A lysine on a helix near the start of the target chain made a distinctive landmark: in the starting complex, it was held by two acidic side chains of the binder at once. The target was an XRE-family helix-turn-helix transcriptional regulator, and the binder a 92-residue minibinder with four helices.

Target sequence: MGNNENERLKLIRKALGYSQLDFAQSIGLTQGGYSDIERGKNGLSGKVKLMLINIHKININYLEKNQGEMFFIETPPDQPEVVNTTSDPNAGSDTKDRMIELLQADIKRLNAERDLYIELLQAKDKTIAALERQLKK

Starting binder: SRRRRERERARIRRDAEEVVEYILRKYPGVEEAAYKGVEFALRAAPMAALRGRPRMERFVEEFAAALVRLMNERFGKERAERALRRAIRRLR

Modelled complex:
Amino acid sequence: MGNNENERLKLIRKALGYSQLDFAQSIGLTQGGYSDIERGKNGLSGKVKLMLINIHKININYLEKNQGEMFFIETPPDQPEVVNTTSDPNAGSDTKDRMIELLQADIKRLNAERDLYIELLQAKDKTIAALERQLKK
Amino acid sequence: SRRRRERERARIRRDAEEVVEYILRKYPGVEEAAYKGVEFALRAAPMAALRGRPRMERFVEEFAAALVRLMNERFGKERAERALRRAIRRLR
Repeated sequence: MGNNENERLKLIRKALGYSQLDFAQSIGLTQGGYSDIERGKNGLSGKVKLMLINIHKININYLEKNQGEMFFIETPPDQPEVVNTTSDPNAGSDTKDRMIELLQADIKRLNAERDLYIELLQAKDKTIAALERQLKK
Repeated sequence: SRRRRERERARIRRDAEEVVEYILRKYPGVEEAAYKGVEFALRAAPMAALRGRPRMERFVEEFAAALVRLMNERFGKERAERALRRAIRRLR
């Protein structure tokens, strides 16, 4: 079984800056239940993995296979999926207003995503600077 | 609250040290350890920024310090720092 999943989970928690207690609470576990998973006493259930993906945006391929980036990048706002189609019975003259609303939501989401990528690049630069400071000592 | 912040900093330092210790156990060669240490720093820090955790900057600082220190202790300063600089160039 996932031989190193439990160790990668511990690394994820530490990188996010959580104690075991706080991390357990964030995904709906007791501290003891979470500690057993981190120690390798219990495996990671599919339910726990879904909580990790949904709450912390963890890349399941990293967790299970050590492949790819540790986290996915996602927009922070709770934007509605496009679930409203032309099936709305009162979509007559309001169809253009509905389309504008969806496009505005898309623009807002894309702008938020761009801002997150910019922040990501800035964080990478800060990390490189931190490493270079230590090497200069 | 000053003492509370000091305890949190100590925990973050210990956590960072434990991550570095894990990397050094798993990757015993100097080049691979350097590469994996820098890769972890660069993969973790970007996502912390996205998660809005102010503690991530502290973790990154402590991780960088632990990585350089423990690599120097394990492999000698000249070998370790050369490998780390090479890893930074490859991954930046």

Every structure and every verdict on binding here came from computation, with no experimental measurement behind it.

That lysine was the target's K14. The binder also met a target loop around M70 and a long helix running through L120, I128 and L135. Each design made three changes to the best binder so far, called the parent, so an outcome belongs to the trio and explanations are inferences.

## Design 1: D15Q/E18R/L42M

With D15Q/E18R/L42M, the binder was far less likely to bind than the starting design, by the model. On helix 1, D15 and E18 had both formed salt bridges with target K14, and neither replacement kept a steady contact. Swapping two negative charges for a neutral and a positive one beside a lysine probably hurt. On helix 2, M42 retained only target I128, where leucine had also reached K124 and T127.

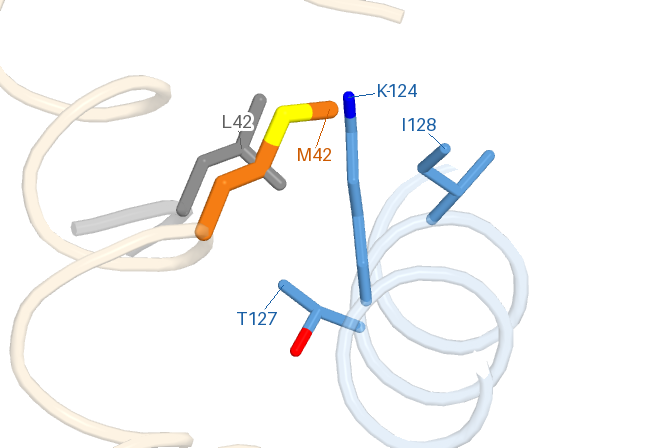
L42M beside target K124, T127 and I128, with the old side chain in gray, the new one in orange and target residues in blue. Dashes in these pictures mark polar contacts in a single prediction; the text follows the consensus of the predictions, so the two can differ.

## Design 2: V19F/M47L/R53Y

V19F/M47L/R53Y left the predicted chance of binding about level, and the parent stayed. All three positions traded partners. F19 moved from target K14 to L11 and M70, and L47 from target I73 to F71. In the binder's loop, Y53 left target Y18 to rest against L16 and hydrogen-bond to H56. The new contacts may simply have offset the old.

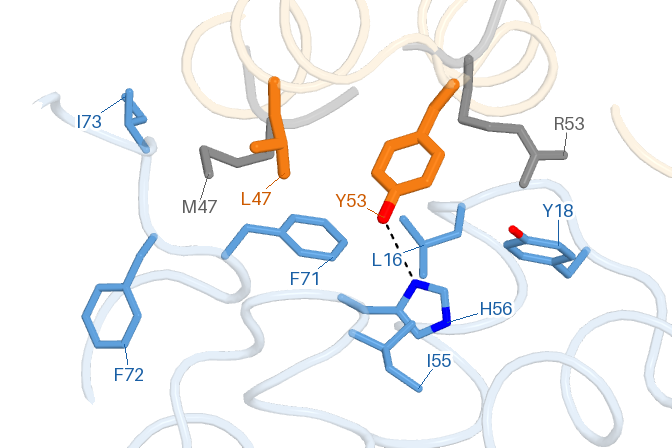
R53Y and M47L near target L16, Y18, H56, F71 and I73.

## Design 3: Y22L/F40L/E61D

The model rated Y22L/F40L/E61D less likely to bind. L22 still met target L11, but L40 kept only M70 of the phenylalanine's two target partners, losing A15. On helix 3, D61 dropped the salt bridge to target R133. Aspartate has glutamate's charge but is one carbon shorter, so reach may have been the problem.

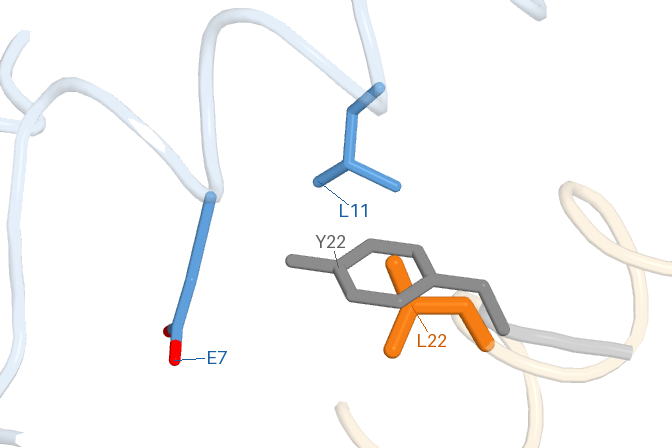
Y22L with target E7 and L11.

## Design 4: E39K/P46Q/M56A

E39K/P46Q/M56A was more likely to bind, by the model, and became the parent. Q46 lay against target L120 as proline had, A56 settled onto target L16 where methionine had only grazed A15, and position 39 had no steady contact before or after. With several polar contacts lost elsewhere, the interface did not clearly explain the gain. Removing a proline, which lacks the backbone NH used in helical hydrogen bonding, may have steadied helix 2.

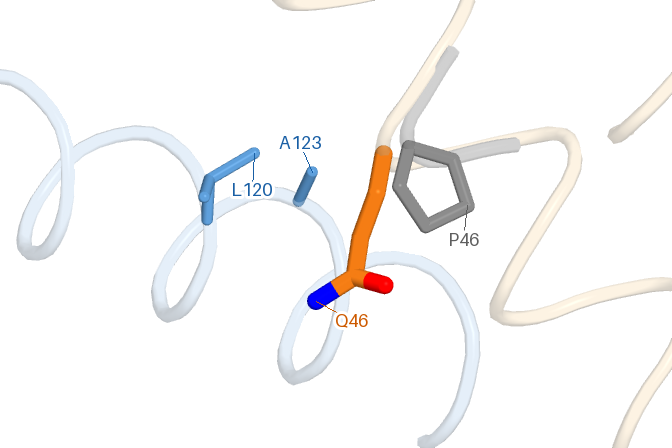
P46Q next to target L120 and A123.

## Design 5: A64G/V68L/L91F

After A64G/V68L/L91F, binding looked about as likely as before to the model, so the parent was kept. G64 loosened its hold on target L131, and L68 kept target Q134 but lost L135. F91 preserved a hydrogen bond to target K124 through its backbone, which needs no particular side chain. New hydrogen bonds from binder R53 and R55 may have compensated for the thinner packing.

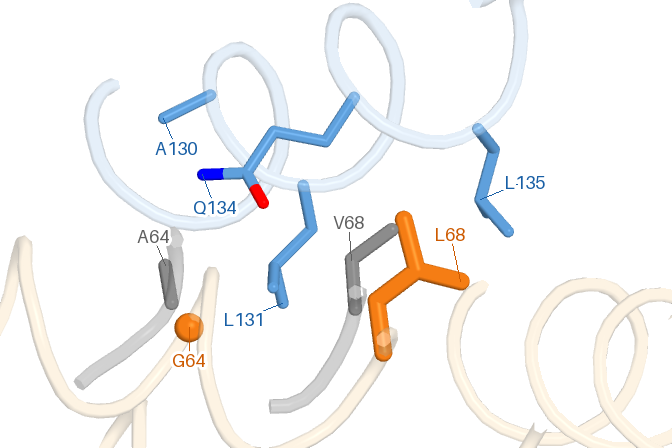
V68L and A64G facing target A130, L131, Q134 and L135.

## Design 6: A45Y/K77Y/R85Y

Three tyrosines, A45Y/K77Y/R85Y, lowered the predicted likelihood of binding. Y45 added target K126 to its existing contact with A123, and Y85 lay on target L135 as arginine had. Y77 lost the lysine's hydrogen bond to the backbone of target K137. That loss on helix 4, or crowding at position 45, could have outweighed the extra contact.

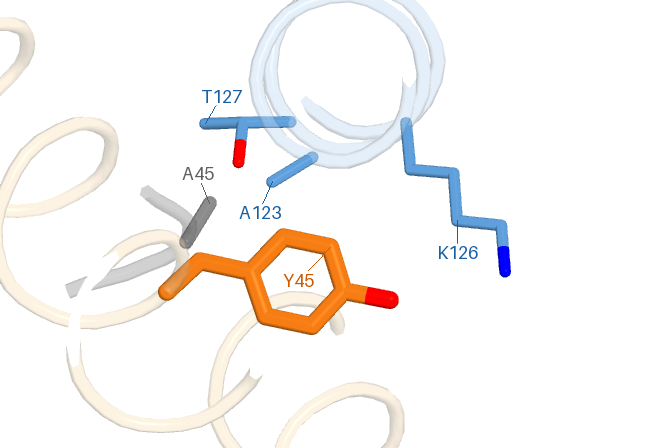
A45Y beside target A123, K126 and T127.

## Design 7: R43L/A65G/V68W

R43L/A65G/V68W came out far less likely to bind in the model. R43 had formed a salt bridge with target E69 and touched I73; leucine kept only an uncharged contact with E69. G65 all but let go of target Q134, although W68 added a hydrogen bond to that residue's backbone. The missing charge pair and a helix-loosening glycine were both plausible costs.

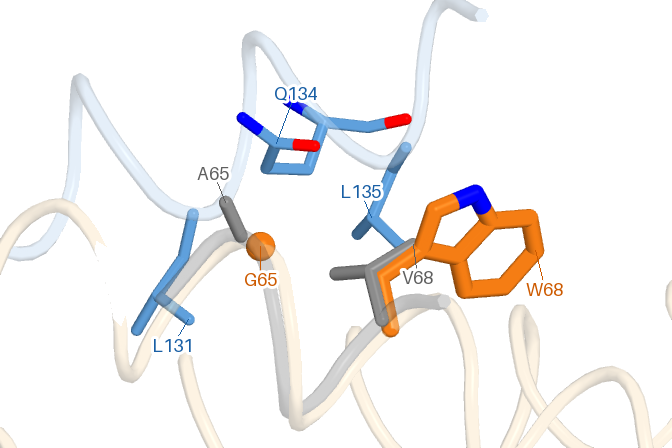
V68W and A65G opposite target L131, Q134 and L135.

## Design 8: Y22H/R25E/R51K

The model judged Y22H/R25E/R51K more likely to bind, and it took over as parent. H22 kept the contact with target L11 and added a hydrogen bond to Y62, suggesting that a small polar ring suited this spot. K51 hydrogen-bonded to target H56, where arginine had leaned on K57. Position 25 made no steady contact either way, but neighbouring K26 gained a hydrogen bond to the backbone of target G68.

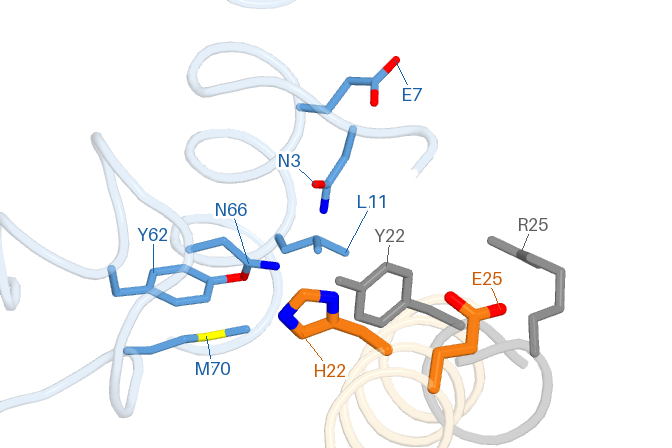
Y22H and R25E near target E7, L11, Y62 and N66.

## Design 9: K36V/K39Q/L91N

Binding became far less likely, by the model, with K36V/K39Q/L91N. In this parent K39 formed a salt bridge with target E69, which neutral glutamine could not replace. Position 36 still had no steady partner, and N91 kept the backbone bond to target K124. The lost charge pair was the clearest suspect, though binder K51 also lost its bond to target H56.

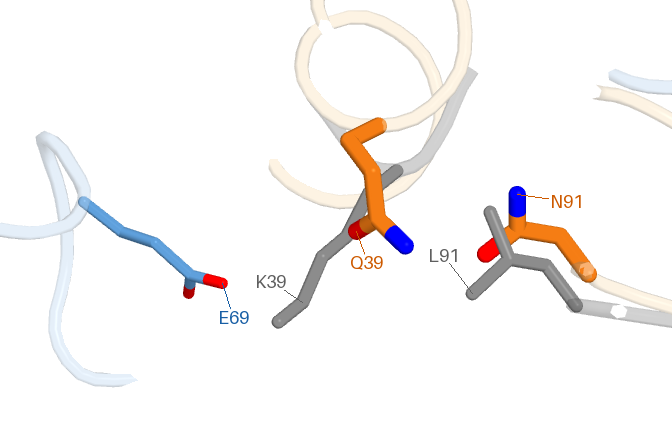
L91N and K39Q, with target E69.

## Design 10: D15E/K26L/A45Q

For D15E/K26L/A45Q, the modelled chance of binding fell steeply. K26 had donated hydrogen bonds to the backbone of target N66 and G68, something a leucine side chain cannot do. E15 kept its charge yet lost the salt bridge to target K14, hinting that length mattered there too. Q45 still touched target A123, while binder H22 lost its bond to target Y62.

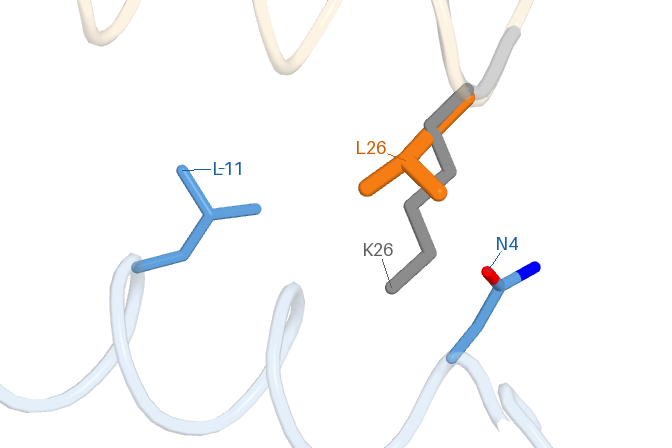
K26L near target N4 and L11, with the old binder laid onto the new pose.

## Design 11: K36R/A64G/V68L

K36R/A64G/V68L was about as likely to bind as the parent, by the model, and was not carried forward. R36 made a salt bridge with target E69 where lysine had no steady contact. As in design 5, G64 and L68 weakened the packing against target L131 and L135 without an overall penalty, so these two positions appeared fairly tolerant.

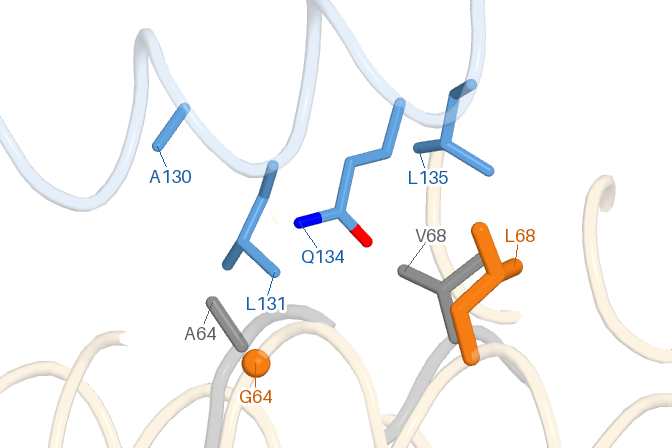
V68L and A64G alongside target A130, L131, Q134 and L135.

## Design 12: F40M/L42I/A45G

F40M/L42I/A45G raised the predicted likelihood of binding and became the new parent. Each changed residue touched less: M40 kept target M70 and F71 but lost A15, I42 kept target K124 and I128 but lost T127, and G45 only brushed target A123 and T127. Their neighbours gained, with binder R43 reaching target F71 and Q46 hydrogen-bonding to the backbone of target L120. Less bulk may have let helix 2 seat more closely.

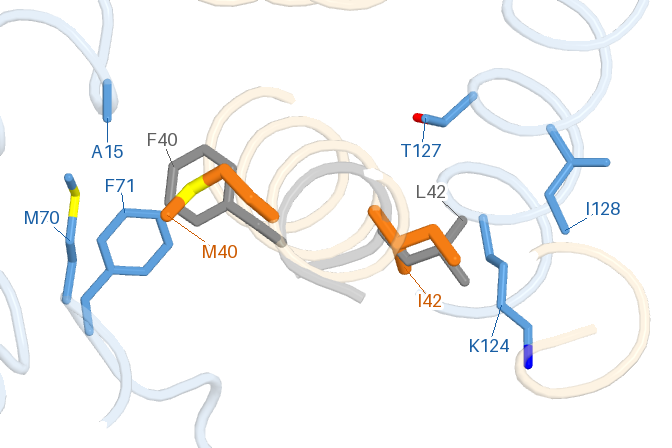
L42I and F40M among target A15, M70, F71, K124, T127 and I128.

## Design 13: G45H/V60I/L91E

By the model, G45H/V60I/L91E was less likely to bind. H45 made more contacts than glycine, including hydrogen bonds to target T127 and the A123 backbone, while I60 and E91 kept their predecessors' partners. Elsewhere, binder I42 lost target I128 and K51 lost target H56. As with tyrosine and glutamine, a large residue at 45 accompanied a setback, perhaps by displacing helix 2.

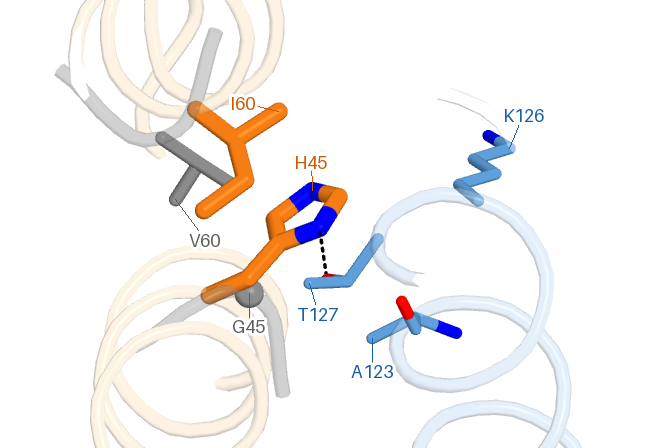
G45H and V60I against target A123, K126 and T127.

## Design 14: M40R/I42F/R85E

The prediction for M40R/I42F/R85E was a binder far less likely to bind. R40 brought a charge to a hydrophobic patch and lost target M70, and E85 scarcely reached target L135. F42 picked up target T127, but binder Q46 lost target I73, A123 and its bond to L120. The larger side chains may have disturbed the fit of helix 2.

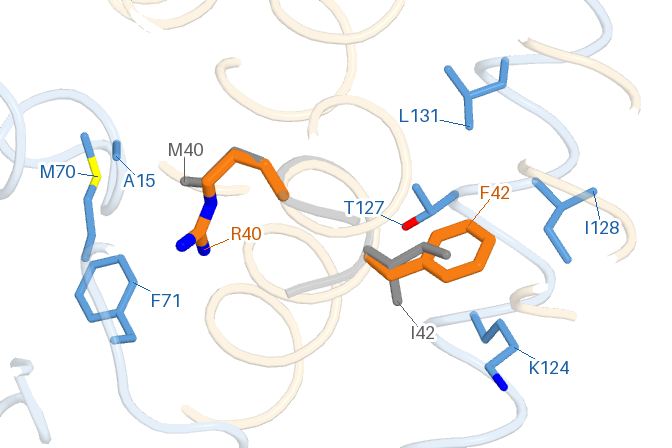
I42F and M40R near target M70, F71, K124, T127 and I128.

## Design 15: I23L/M40F/K51Q

I23L/M40F/K51Q made binding less likely in the model. Position 23 had no steady target contact with either residue, and Q51 lost the hydrogen bond to target H56. The restored F40 regained target A15, but binder R43 and Q46 lost target F71 and I73, respectively. Flexible methionine may have left those neighbours more room than a rigid ring.

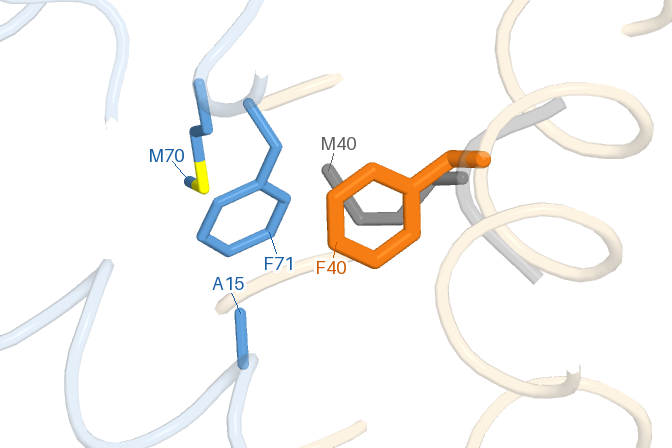
M40F beside target A15, M70 and F71.

## Design 16: I42L/L50I/V60I

The conservative trio I42L/L50I/V60I was less likely to bind, by the model. L42 regained target T127, while I50 stayed on target L120 and I60 on T127. However, binder Q46 again lost its bond to target L120, and M47 lost target F71. With the chemistry nearly unchanged, side-chain shape was the likely cause.

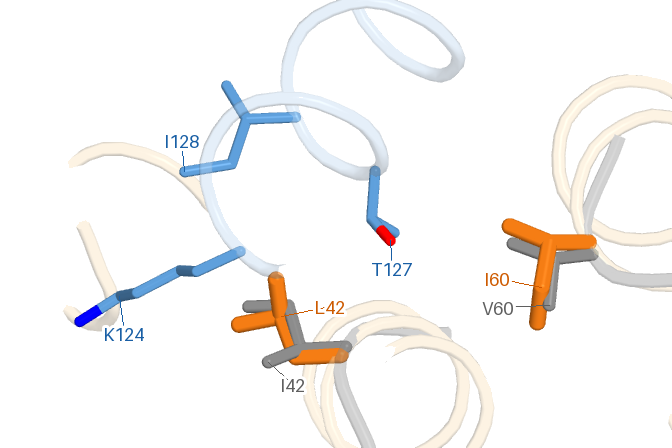
I42L and V60I with target K124, T127 and I128.

## Design 17: H22D/K26E/E57R

H22D/K26E/E57R sharply reduced the modelled likelihood of binding. D22 on the binder lost the hydrogen bond to target Y62. E26 still bonded to target N66 but lost the links to the N66 and G68 backbone, as expected if those needed a donor. On helix 3, R57 replaced a salt bridge to target K126 with a like charge and no steady contact.

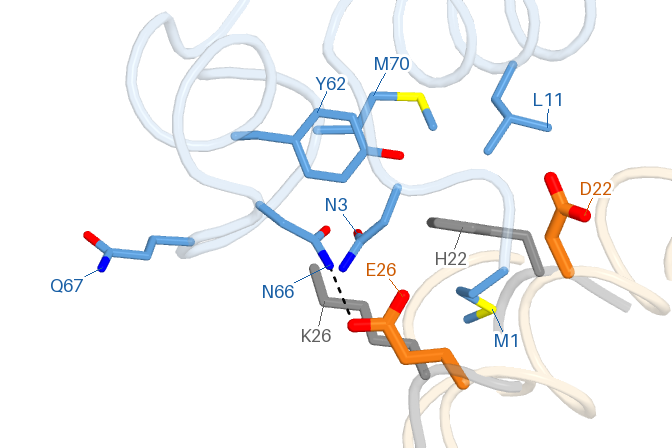
H22D and K26E near target L11, Y62, N66 and M70.

## Design 18: R53P/A65T/R85Y

With R53P/A65T/R85Y, the model found binding less likely. P53 rested against target G17 and Y18 but gave up arginine's hydrogen bond to the G17 backbone and its salt bridge with target D22. T65 gained a hydrogen bond to target Q134, and Y85 stayed on L135. Since tyrosine at 53 was tolerated in design 2, proline's rigidity or its inability to donate hydrogen bonds may have mattered more than charge.

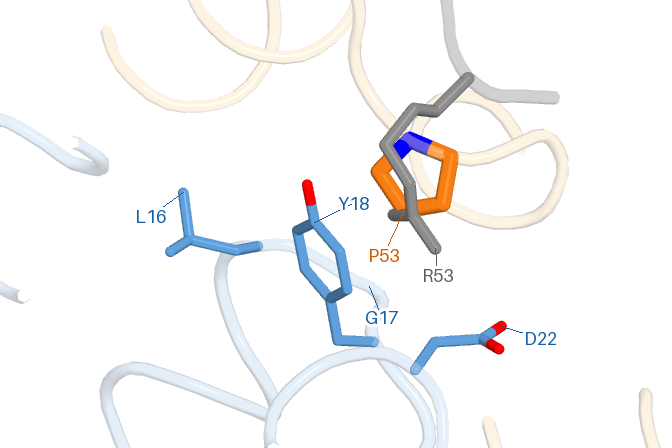
R53P beside target L16, G17, Y18 and D22.

## Design 19: E18I/A49L/E61S

E18I/A49L/E61S was also less likely to bind, by the model. I18 still touched target K14 but could not form a salt bridge, and S61 lost the one to target R133. L49 packed more fully against target A123 and K126, which apparently did not make up for the two charge pairs.

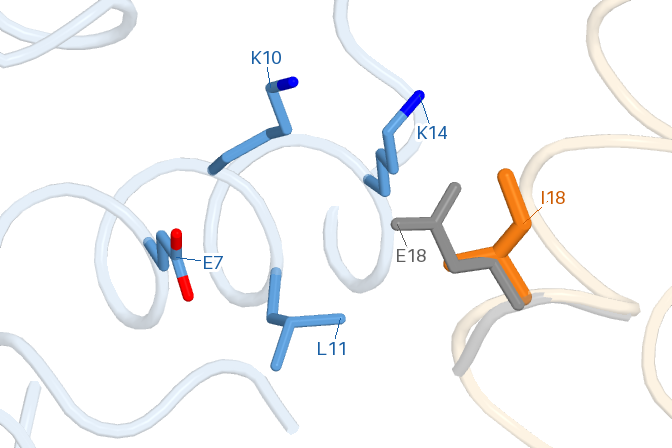
E18I near target E7, K10, L11 and K14.

## What the target wants

The best binder was design 12, which combined E39K/P46Q/M56A, Y22H/R25E/R51K and F40M/L42I/A45G. By the model it was far more likely to bind than the start, with a confidently predicted interface.

Final binder: SRRRRERERARIRRDAEEVVEHILEKYPGVEEAAYKGVKMAIRAGQMAALKGRPRAERFVEEFAAALVRLMNERFGKERAERALRRAIRRLR

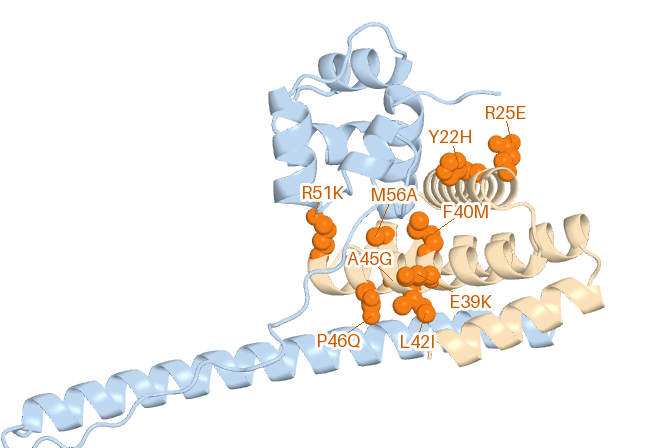
The final complex, with the target in pale blue, the binder in pale orange and side chains that differ from the start as orange spheres.

The predictions favored matched charges: binder D15 and E18 at target K14, binder K39 at target E69, and binder E57 and E61 at target K126 and R133. They also favored side chains able to donate hydrogen bonds, with binder H22 at target Y62, K26 at the target's N66–G68 backbone, K51 at target H56, and R53 and R55 around target G17.

On helix 2, the favored fit was modest in bulk: flexible M40 against target M70 and F71, I42 against target I128, and glycine at 45, with Q46 reaching target L120. Binder A64, V68, L84 and I88 covered target L131 and L135, with some freedom at 64 and 68.

Although no change was tested alone, the predictions argued against stripping or reversing the paired charges, altering the length of the acids at 15 and 61, removing the donor at 26, and crowding positions 42 and 45, even when a larger side chain gained contacts of its own.